# Designing an antibody Fv against a bacterial DUF5615 domain-containing protein

Target, a bacterial DUF5615 domain-containing protein: MRILLDACVPRGLRRSLAGHDVSTAREMGWNKLPDDLLLGNVSYTFDVLVTVDKSMPFQQRLSSRPFGVILLRARTNRLADLLPLVPALLRALGEIKPGEVREVKA

Starting Fv, its heavy (HC) and light (LC) chains each numbered sequentially: VH: QVQLVQSGAEVKKPGASVKVSCKAFGYTSTNYFIHWVRQAPGQGLEWVGWIRIDNGNTKYAQKFQGRVTMTRDTSISTAYMELSRLRSDDTAVYYCAREDLLRPGQYLDVWGQGTMVTVSS VL: DIQMTQSPSSVSASVGDRVTIACRASQDTYGFLNWYQQRPGKAPQLLIYAADTLESGVPSRFSGSGSGTDFTLTINSLQPEDFATYYCQQSVKLPWTFGGGTKLEIK

All structures and changes in binding here are computed predictions, not laboratory measurements.

## Step 1: HC Asn31→Glu + HC Arg52→Asn + LC Tyr30→Met + LC Phe32→Thr

Q: What do these four swaps do to the starting design?

A: Predicted binding is far weaker, with no reliable placement on the target. Originally, LC Tyr30 and Phe32 cover target Gly29, Trp30, Lys32, Leu33, Pro34 and Leu37, while HC Arg52 hydrogen-bonds to the target backbone. Losing both aromatic rings may matter, but no swap is isolated. The starting design remains the parent sequence, on which the next step builds.

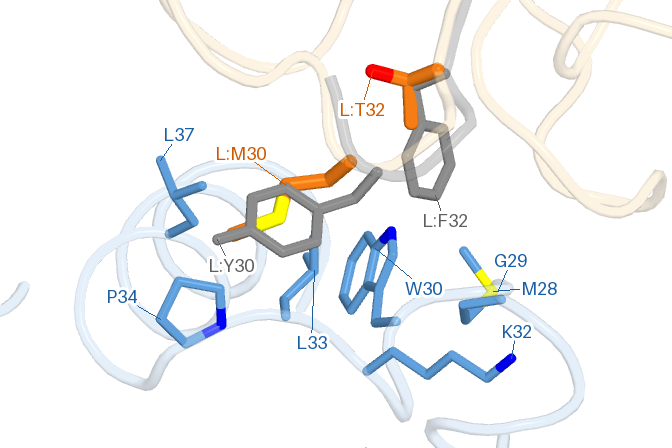
LC Tyr30→Met + LC Phe32→Thr overlaid on the parent pose near target Trp30 and Leu33, with old side chains gray, new ones orange and target residues blue. Here and below, any dashes link polar atoms that lie close in one sampled model; the discussion ignores those that don't recur across predictions.

## Step 2: HC Phe33→Asn

Q: What happens when this ring becomes a small amide?

A: Predicted affinity increases. Phenylalanine rests against target Tyr44 and Thr45, whereas asparagine only grazes them. HC Arg52 meanwhile trades its packing against target Thr45 for a salt bridge to Asp47, which may explain the gain. The swap enters the parent sequence.

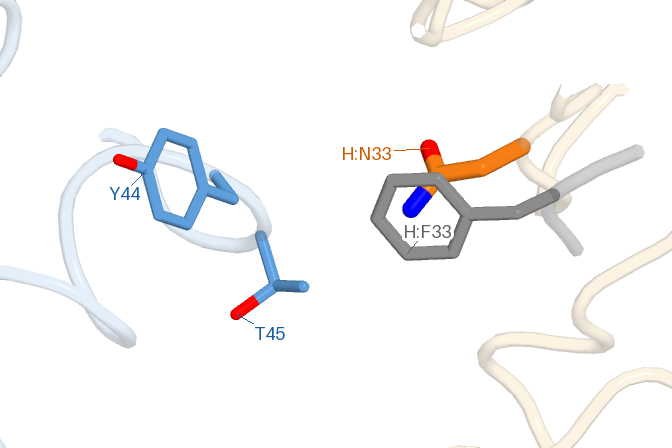
HC Phe33→Asn beside target Tyr44 and Thr45.

## Step 3: HC Glu99→His + HC Pro104→Thr + HC Gly105→Pro + LC Thr29→Val

Q: How do these swaps, mostly in CDR-H3, fare?

A: Predicted binding is about the same. HC His99 reaches target Tyr44, and HC Thr104 hydrogen-bonds to the backbone of target Glu27; the other two make no lasting contact. Extra contacts bring no clear benefit, and the parent sequence stays.

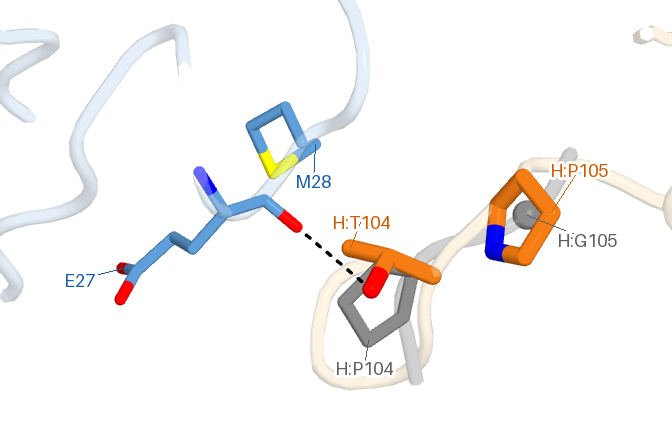
HC Pro104→Thr + HC Gly105→Pro near target Glu27 and Met28.

## Step 4: HC Thr30→Ser

Q: Does removing a methyl group here matter?

A: Predicted affinity is essentially unchanged. Neither residue steadily touches the target, which probably explains why. The swap is not kept.

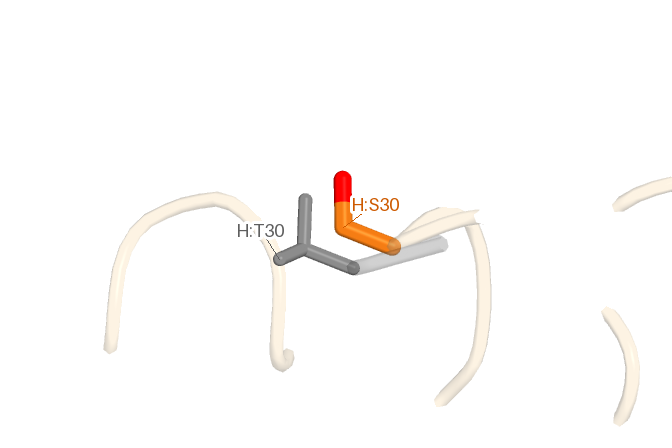
HC Thr30→Ser, with no target residue close enough to show.

## Step 5: HC Gly105→Pro

Q: What does this proline do alone?

A: The modelled interaction holds level. Proline restricts the backbone and leans on target Met28, where glycine has no steady contact, but this apparently adds little. The parent sequence stands.

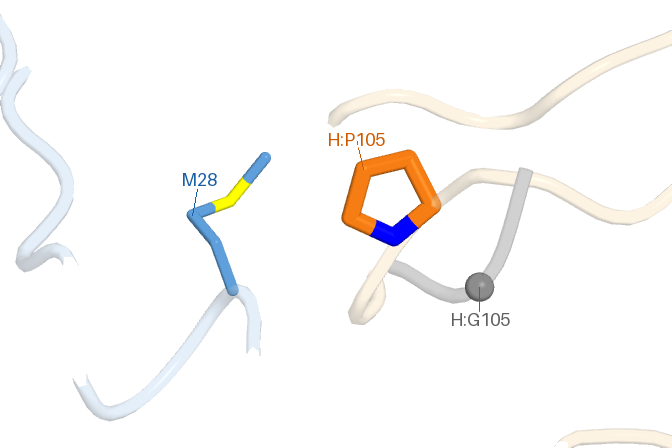
HC Gly105→Pro beside target Met28.

## Step 6: HC Arg52→Lys + HC Pro104→Thr + LC Lys93→Ser

Q: How does this trio compare with the parent sequence?

A: It is a much poorer predicted binder and is dropped. HC Lys52 retains the salt bridge to target Asp47, and HC Thr104 still meets target Met28. However, LC Ser93 hardly reaches target Leu37, against which lysine packs, and HC Asp54 now lies near the similarly charged target Asp47. Either change could contribute.

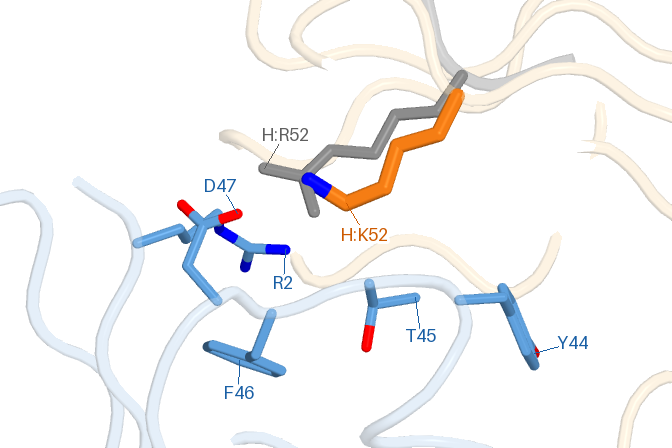
HC Arg52→Lys among target Arg2, Tyr44, Thr45, Phe46 and Asp47.

## Step 7: HC Gly105→Pro + HC Gln106→Leu + LC Thr29→Val

Q: What comes of making these three positions more hydrophobic?

A: The modelled interaction gets stronger, and all three swaps are kept. HC Leu106 gives up glutamine's hydrogen bonds to target Trp30 and Asn41 for nonpolar contact with Met28. Elsewhere, HC Asn31 and the HC Tyr32 backbone gain hydrogen bonds to target Arg2. HC Pro105 only brushes the target and LC Val29 makes no steady contact, but leucine's share is not isolated.

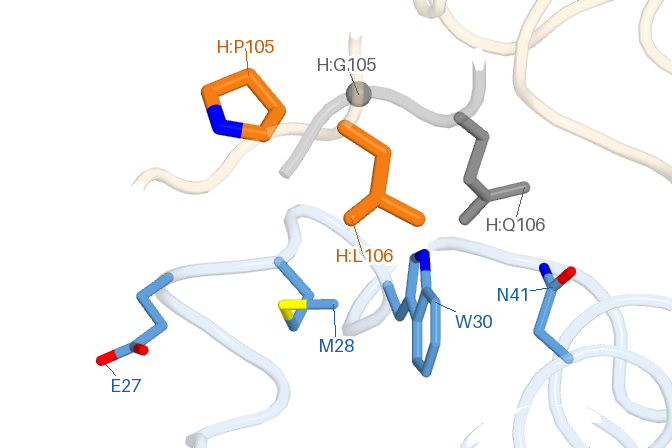
HC Gln106→Leu + HC Gly105→Pro near target Glu27, Met28, Trp30 and Asn41.

## Step 8: HC Asp54→Ser

Q: What if this acid becomes neutral?

A: Predicted affinity decreases sharply, so aspartate stays. It forms a salt bridge with target Arg2, while serine makes no stable contact, and the new CDR-H1 hydrogen bonds to Arg2 vanish too. The attraction seems to outweigh any repulsion from nearby target Asp47.

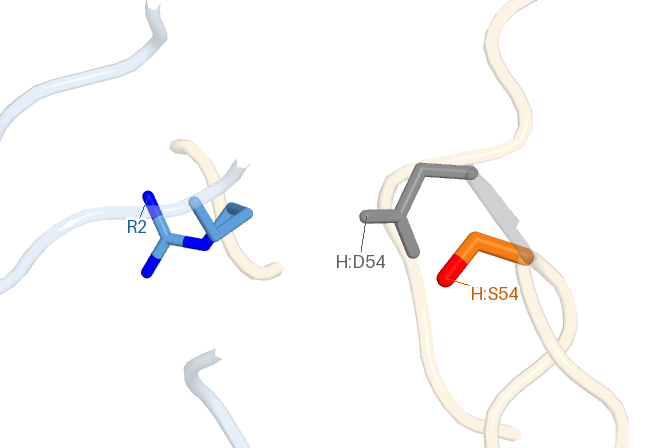
HC Asp54→Ser beside target Arg2.

## Step 9: HC Leu106→Ile

Q: Are these isomers interchangeable?

A: Predicted binding is weaker with isoleucine, which is not kept. It touches target Trp30 as well as Met28, but other HC contacts with target Arg2 and Asp21 are lost. Branching closer to the backbone may shift how the antibody sits.

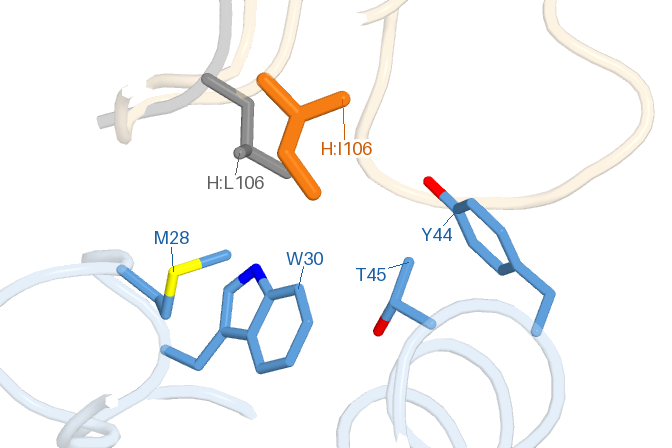
HC Leu106→Ile near target Met28 and Trp30.

## Step 10: HC Asn31→Ile + HC Arg52→Trp + LC Tyr30→His

Q: Where do these swaps in three loops lead?

A: They are predicted to impair binding severely, leaving no trustworthy complex to inspect. They remove the HC side chains that hydrogen-bond to target Arg2 and pair with target Asp47, and shrink the LC ring lying on target Leu33, Pro34 and Leu37. Any could be responsible, and none is kept.

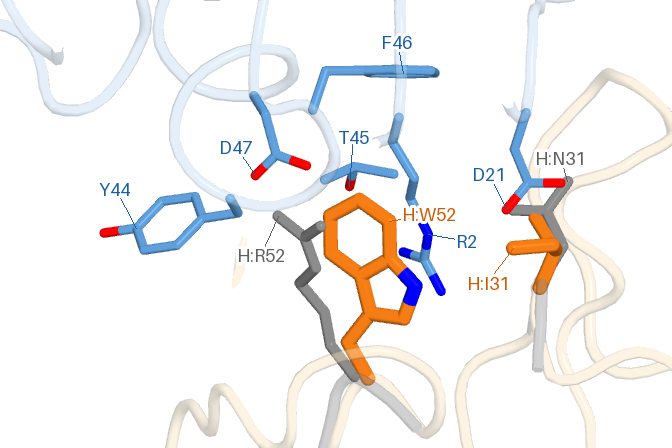
HC Arg52→Trp + HC Asn31→Ile overlaid on the parent pose near target Arg2, Asp21 and Asp47.

## Step 11: HC Tyr32→Val + HC Ile53→Pro + HC Glu99→Trp + HC Leu106→Asn

Q: What follows from changing all three HC binding loops together?

A: The result is a better predicted binder and becomes the parent sequence. HC Trp99 settles against target Met28, Trp30 and Thr45, a largely nonpolar surface that glutamate does not engage. HC Asn106 restores hydrogen bonds to target Trp30 and Asn41. HC Val32 keeps the backbone bond to target Arg2, while HC Pro53 has no steady contact. Tryptophan may take over the packing on Met28, freeing HC position 106 for polar bonds, though the credit belongs to the set.

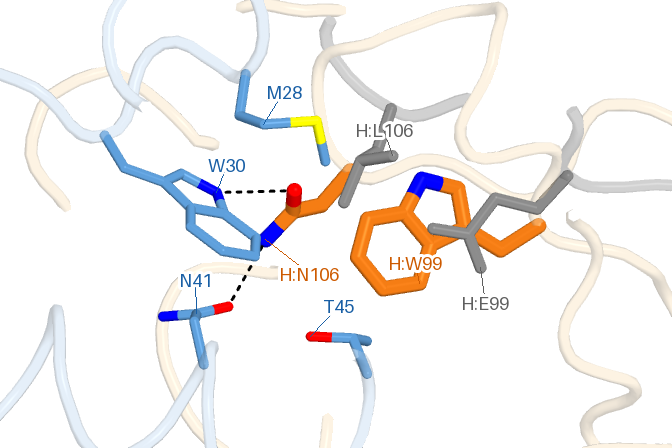
HC Leu106→Asn + HC Glu99→Trp with target Met28, Trp30, Asn41 and Thr45.

## Step 12: HC Val32→Tyr + HC Asp54→Ser + HC Trp99→Arg

Q: How does this more positively charged variant do?

A: The modelled interaction gets much weaker, and the variant is discarded. HC Arg99 hydrogen-bonds to target Thr45 but lacks tryptophan's broad packing. HC positions 32, 33 and 54 all release target Arg2, so two patches probably suffer at once.

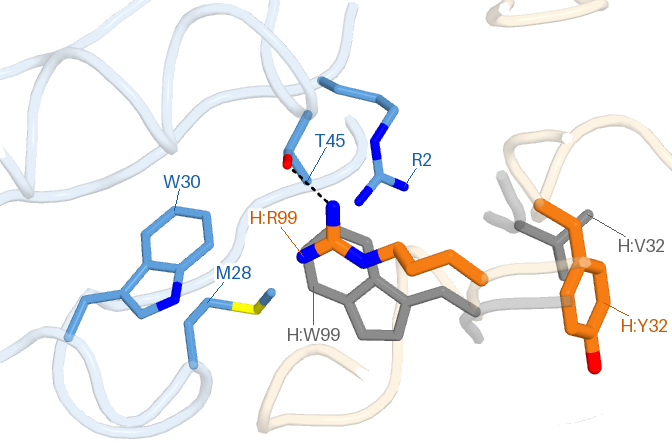
HC Trp99→Arg + HC Val32→Tyr near target Arg2, Met28, Trp30 and Thr45.

## Step 13: HC Pro104→Val + HC Asn106→Leu + LC Val92→Tyr

Q: What happens when leucine returns in this company?

A: Predicted affinity decreases steeply, no dependable pose emerges, and the parent sequence stays. Leucine cannot make the HC Asn106 hydrogen bonds, yet it belongs to the gain in step 7, so context presumably matters. Tyrosine might crowd the place where the LC Val92 backbone bonds to target Asn41, and losing HC Pro104 might loosen contact with target Glu27 and Met28.

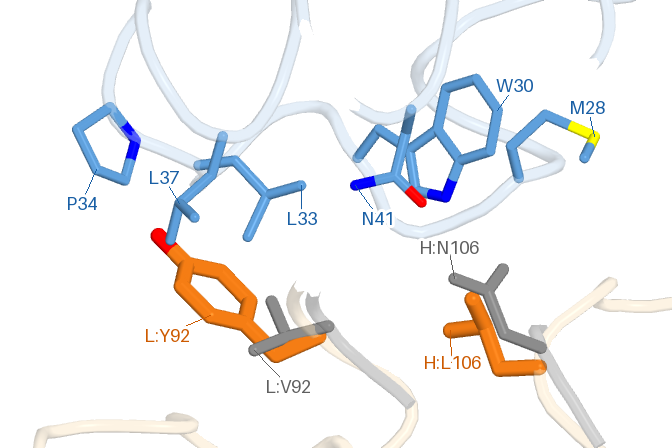
LC Val92→Tyr + HC Asn106→Leu overlaid on the parent pose near target Trp30, Leu37 and Asn41.

## Step 14: HC Arg52→Lys + HC Asp54→Gly + LC Phe32→Tyr

Q: What do two conservative swaps and a glycine add up to?

A: Predicted binding is far weaker, and none is retained. Both CDR-H2 salt bridges, to target Asp47 and Arg2, disappear. HC Lys52 and LC Tyr32 hydrogen-bond to the target backbone at Thr45 and Gly29 respectively, apparently too little compensation.

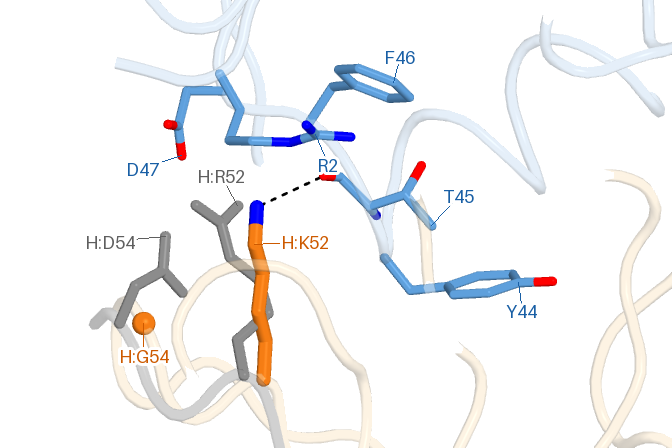
HC Arg52→Lys + HC Asp54→Gly near target Arg2, Thr45 and Asp47.

## Step 15: LC Tyr30→Arg

Q: How does arginine compare with tyrosine here?

A: This swap alone is predicted to impair binding greatly, and the Fv finds no convincing placement. Tyrosine lies across target Leu33, Pro34 and Leu37, a hydrophobic patch that likely suits a ring better than a flexible, charged chain. Tyrosine stays.

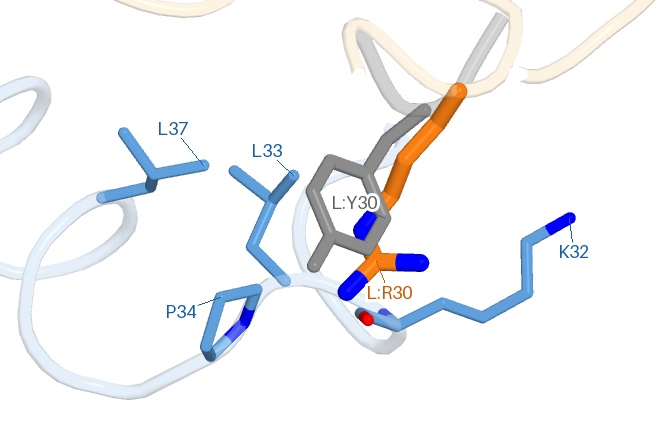
LC Tyr30→Arg overlaid on the parent pose near target Lys32, Leu33, Pro34 and Leu37.

## Step 16: HC Thr30→Glu + HC Val32→Tyr + HC Asp54→Gln

Q: What if an acid moves from CDR-H2 to CDR-H1 and tyrosine returns?

A: The variant is a poorer predicted binder and is set aside. All three parent residues engage target Arg2, two through their backbones and HC Asp54 through its charge. None of the replacements does, suggesting that the acid's location matters.

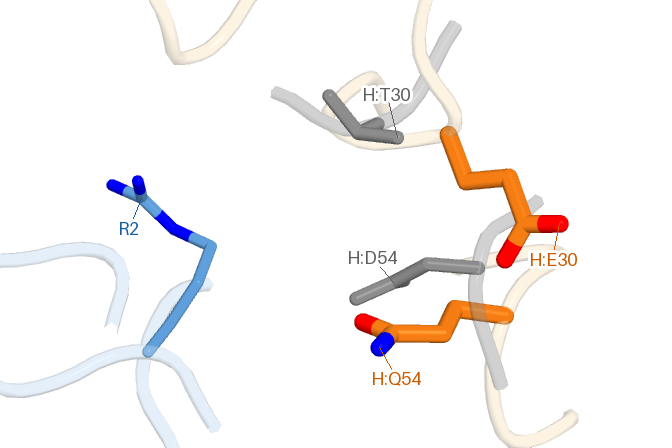
HC Asp54→Gln + HC Thr30→Glu around target Arg2.

## Step 17: HC Arg52→Ser + HC Leu101→Phe + LC Tyr30→Pro

Q: What results from shrinking two side chains and enlarging another?

A: The modelled interaction gets far weaker, and the antibody docks differently. HC Phe101 meets target Asp36 and Arg65, whereas leucine sits on Thr45 and Phe46. Losing both the HC Arg52 salt bridge and the LC Tyr30 packing plausibly unseats the original pose. The parent sequence is retained.

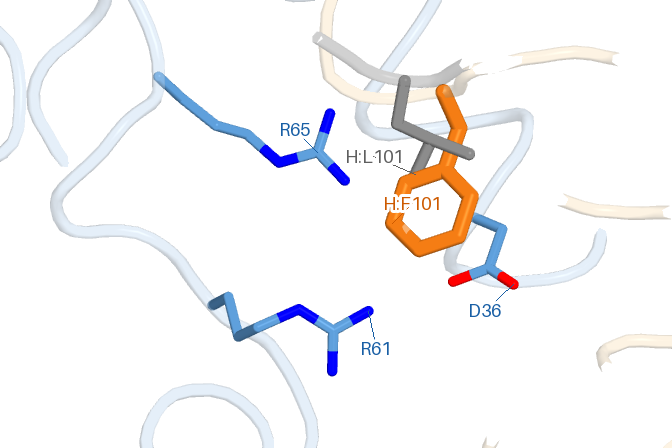
HC Leu101→Phe near target Asp36, Arg61 and Arg65, with the parent overlaid on the new pose.

## Step 18: HC Asn31→Asp + HC Asp54→Ser + HC Asn106→Gln + LC Lys93→Leu

Q: Which way do these four swaps move the prediction?

A: Predicted affinity decreases greatly, and they are dropped. HC Gln106 preserves the hydrogen bonds to target Trp30 and Asn41, and LC Leu93 still rests on target Leu37. The likelier causes are HC Ser54, which loses the salt bridge to target Arg2, and HC Asp31, which puts negative charge beside target Asp21.

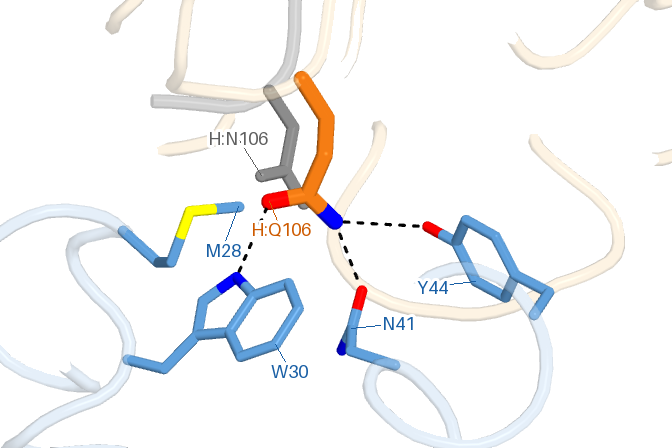
HC Asn106→Gln near target Trp30 and Asn41.

## The resulting design

The best design comes from step 11 and includes the swaps of steps 2 and 7. Its modelled interface is confident, and its predicted binding is far stronger than the starting design's.

Final sequence: VH: QVQLVQSGAEVKKPGASVKVSCKAFGYTSTNVNIHWVRQAPGQGLEWVGWIRPDNGNTKYAQKFQGRVTMTRDTSISTAYMELSRLRSDDTAVYYCARWDLLRPPNYLDVWGQGTMVTVSS VL: DIQMTQSPSSVSASVGDRVTIACRASQDVYGFLNWYQQRPGKAPQLLIYAADTLESGVPSRFSGSGSGTDFTLTINSLQPEDFATYYCQQSVKLPWTFGGGTKLEIK

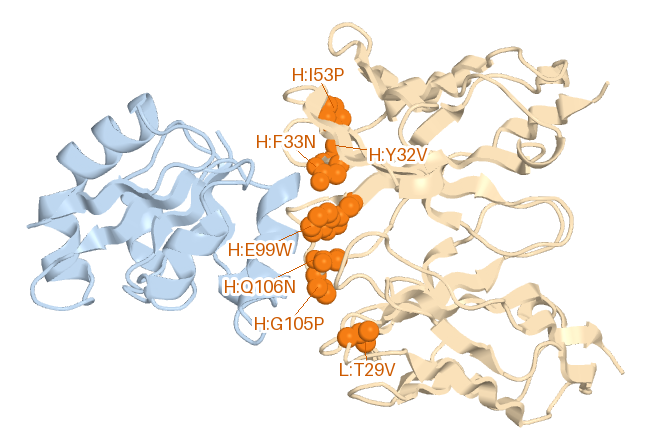
The whole final complex, with the target pale blue, the binder pale orange and side chains that differ from the start as orange spheres.

## What this target wants from a binder

The predictions favor complementary charges in CDR-H2. HC Asp54 pairs with target Arg2, which CDR-H1 also holds through hydrogen bonds, and HC Arg52 pairs with target Asp47. The evidence is firmer for Asp54, since Arg52 is never changed alone. At HC position 33, a small amide is preferred to phenylalanine.

They also favor aromatic rings on the nonpolar patches, most clearly LC Tyr30 on target Leu33, Pro34 and Leu37. Combined swaps lend support to LC Phe32 and HC Trp99 around target Trp30, with an amide at HC position 106 bonding to target Trp30 and Asn41.

The predictions argue against neutralizing HC Asp54, putting arginine at LC position 30 or isoleucine at HC position 106, and probably against an acid facing target Asp21. An added contact is not expected to help if the hold on target Arg2 loosens in exchange.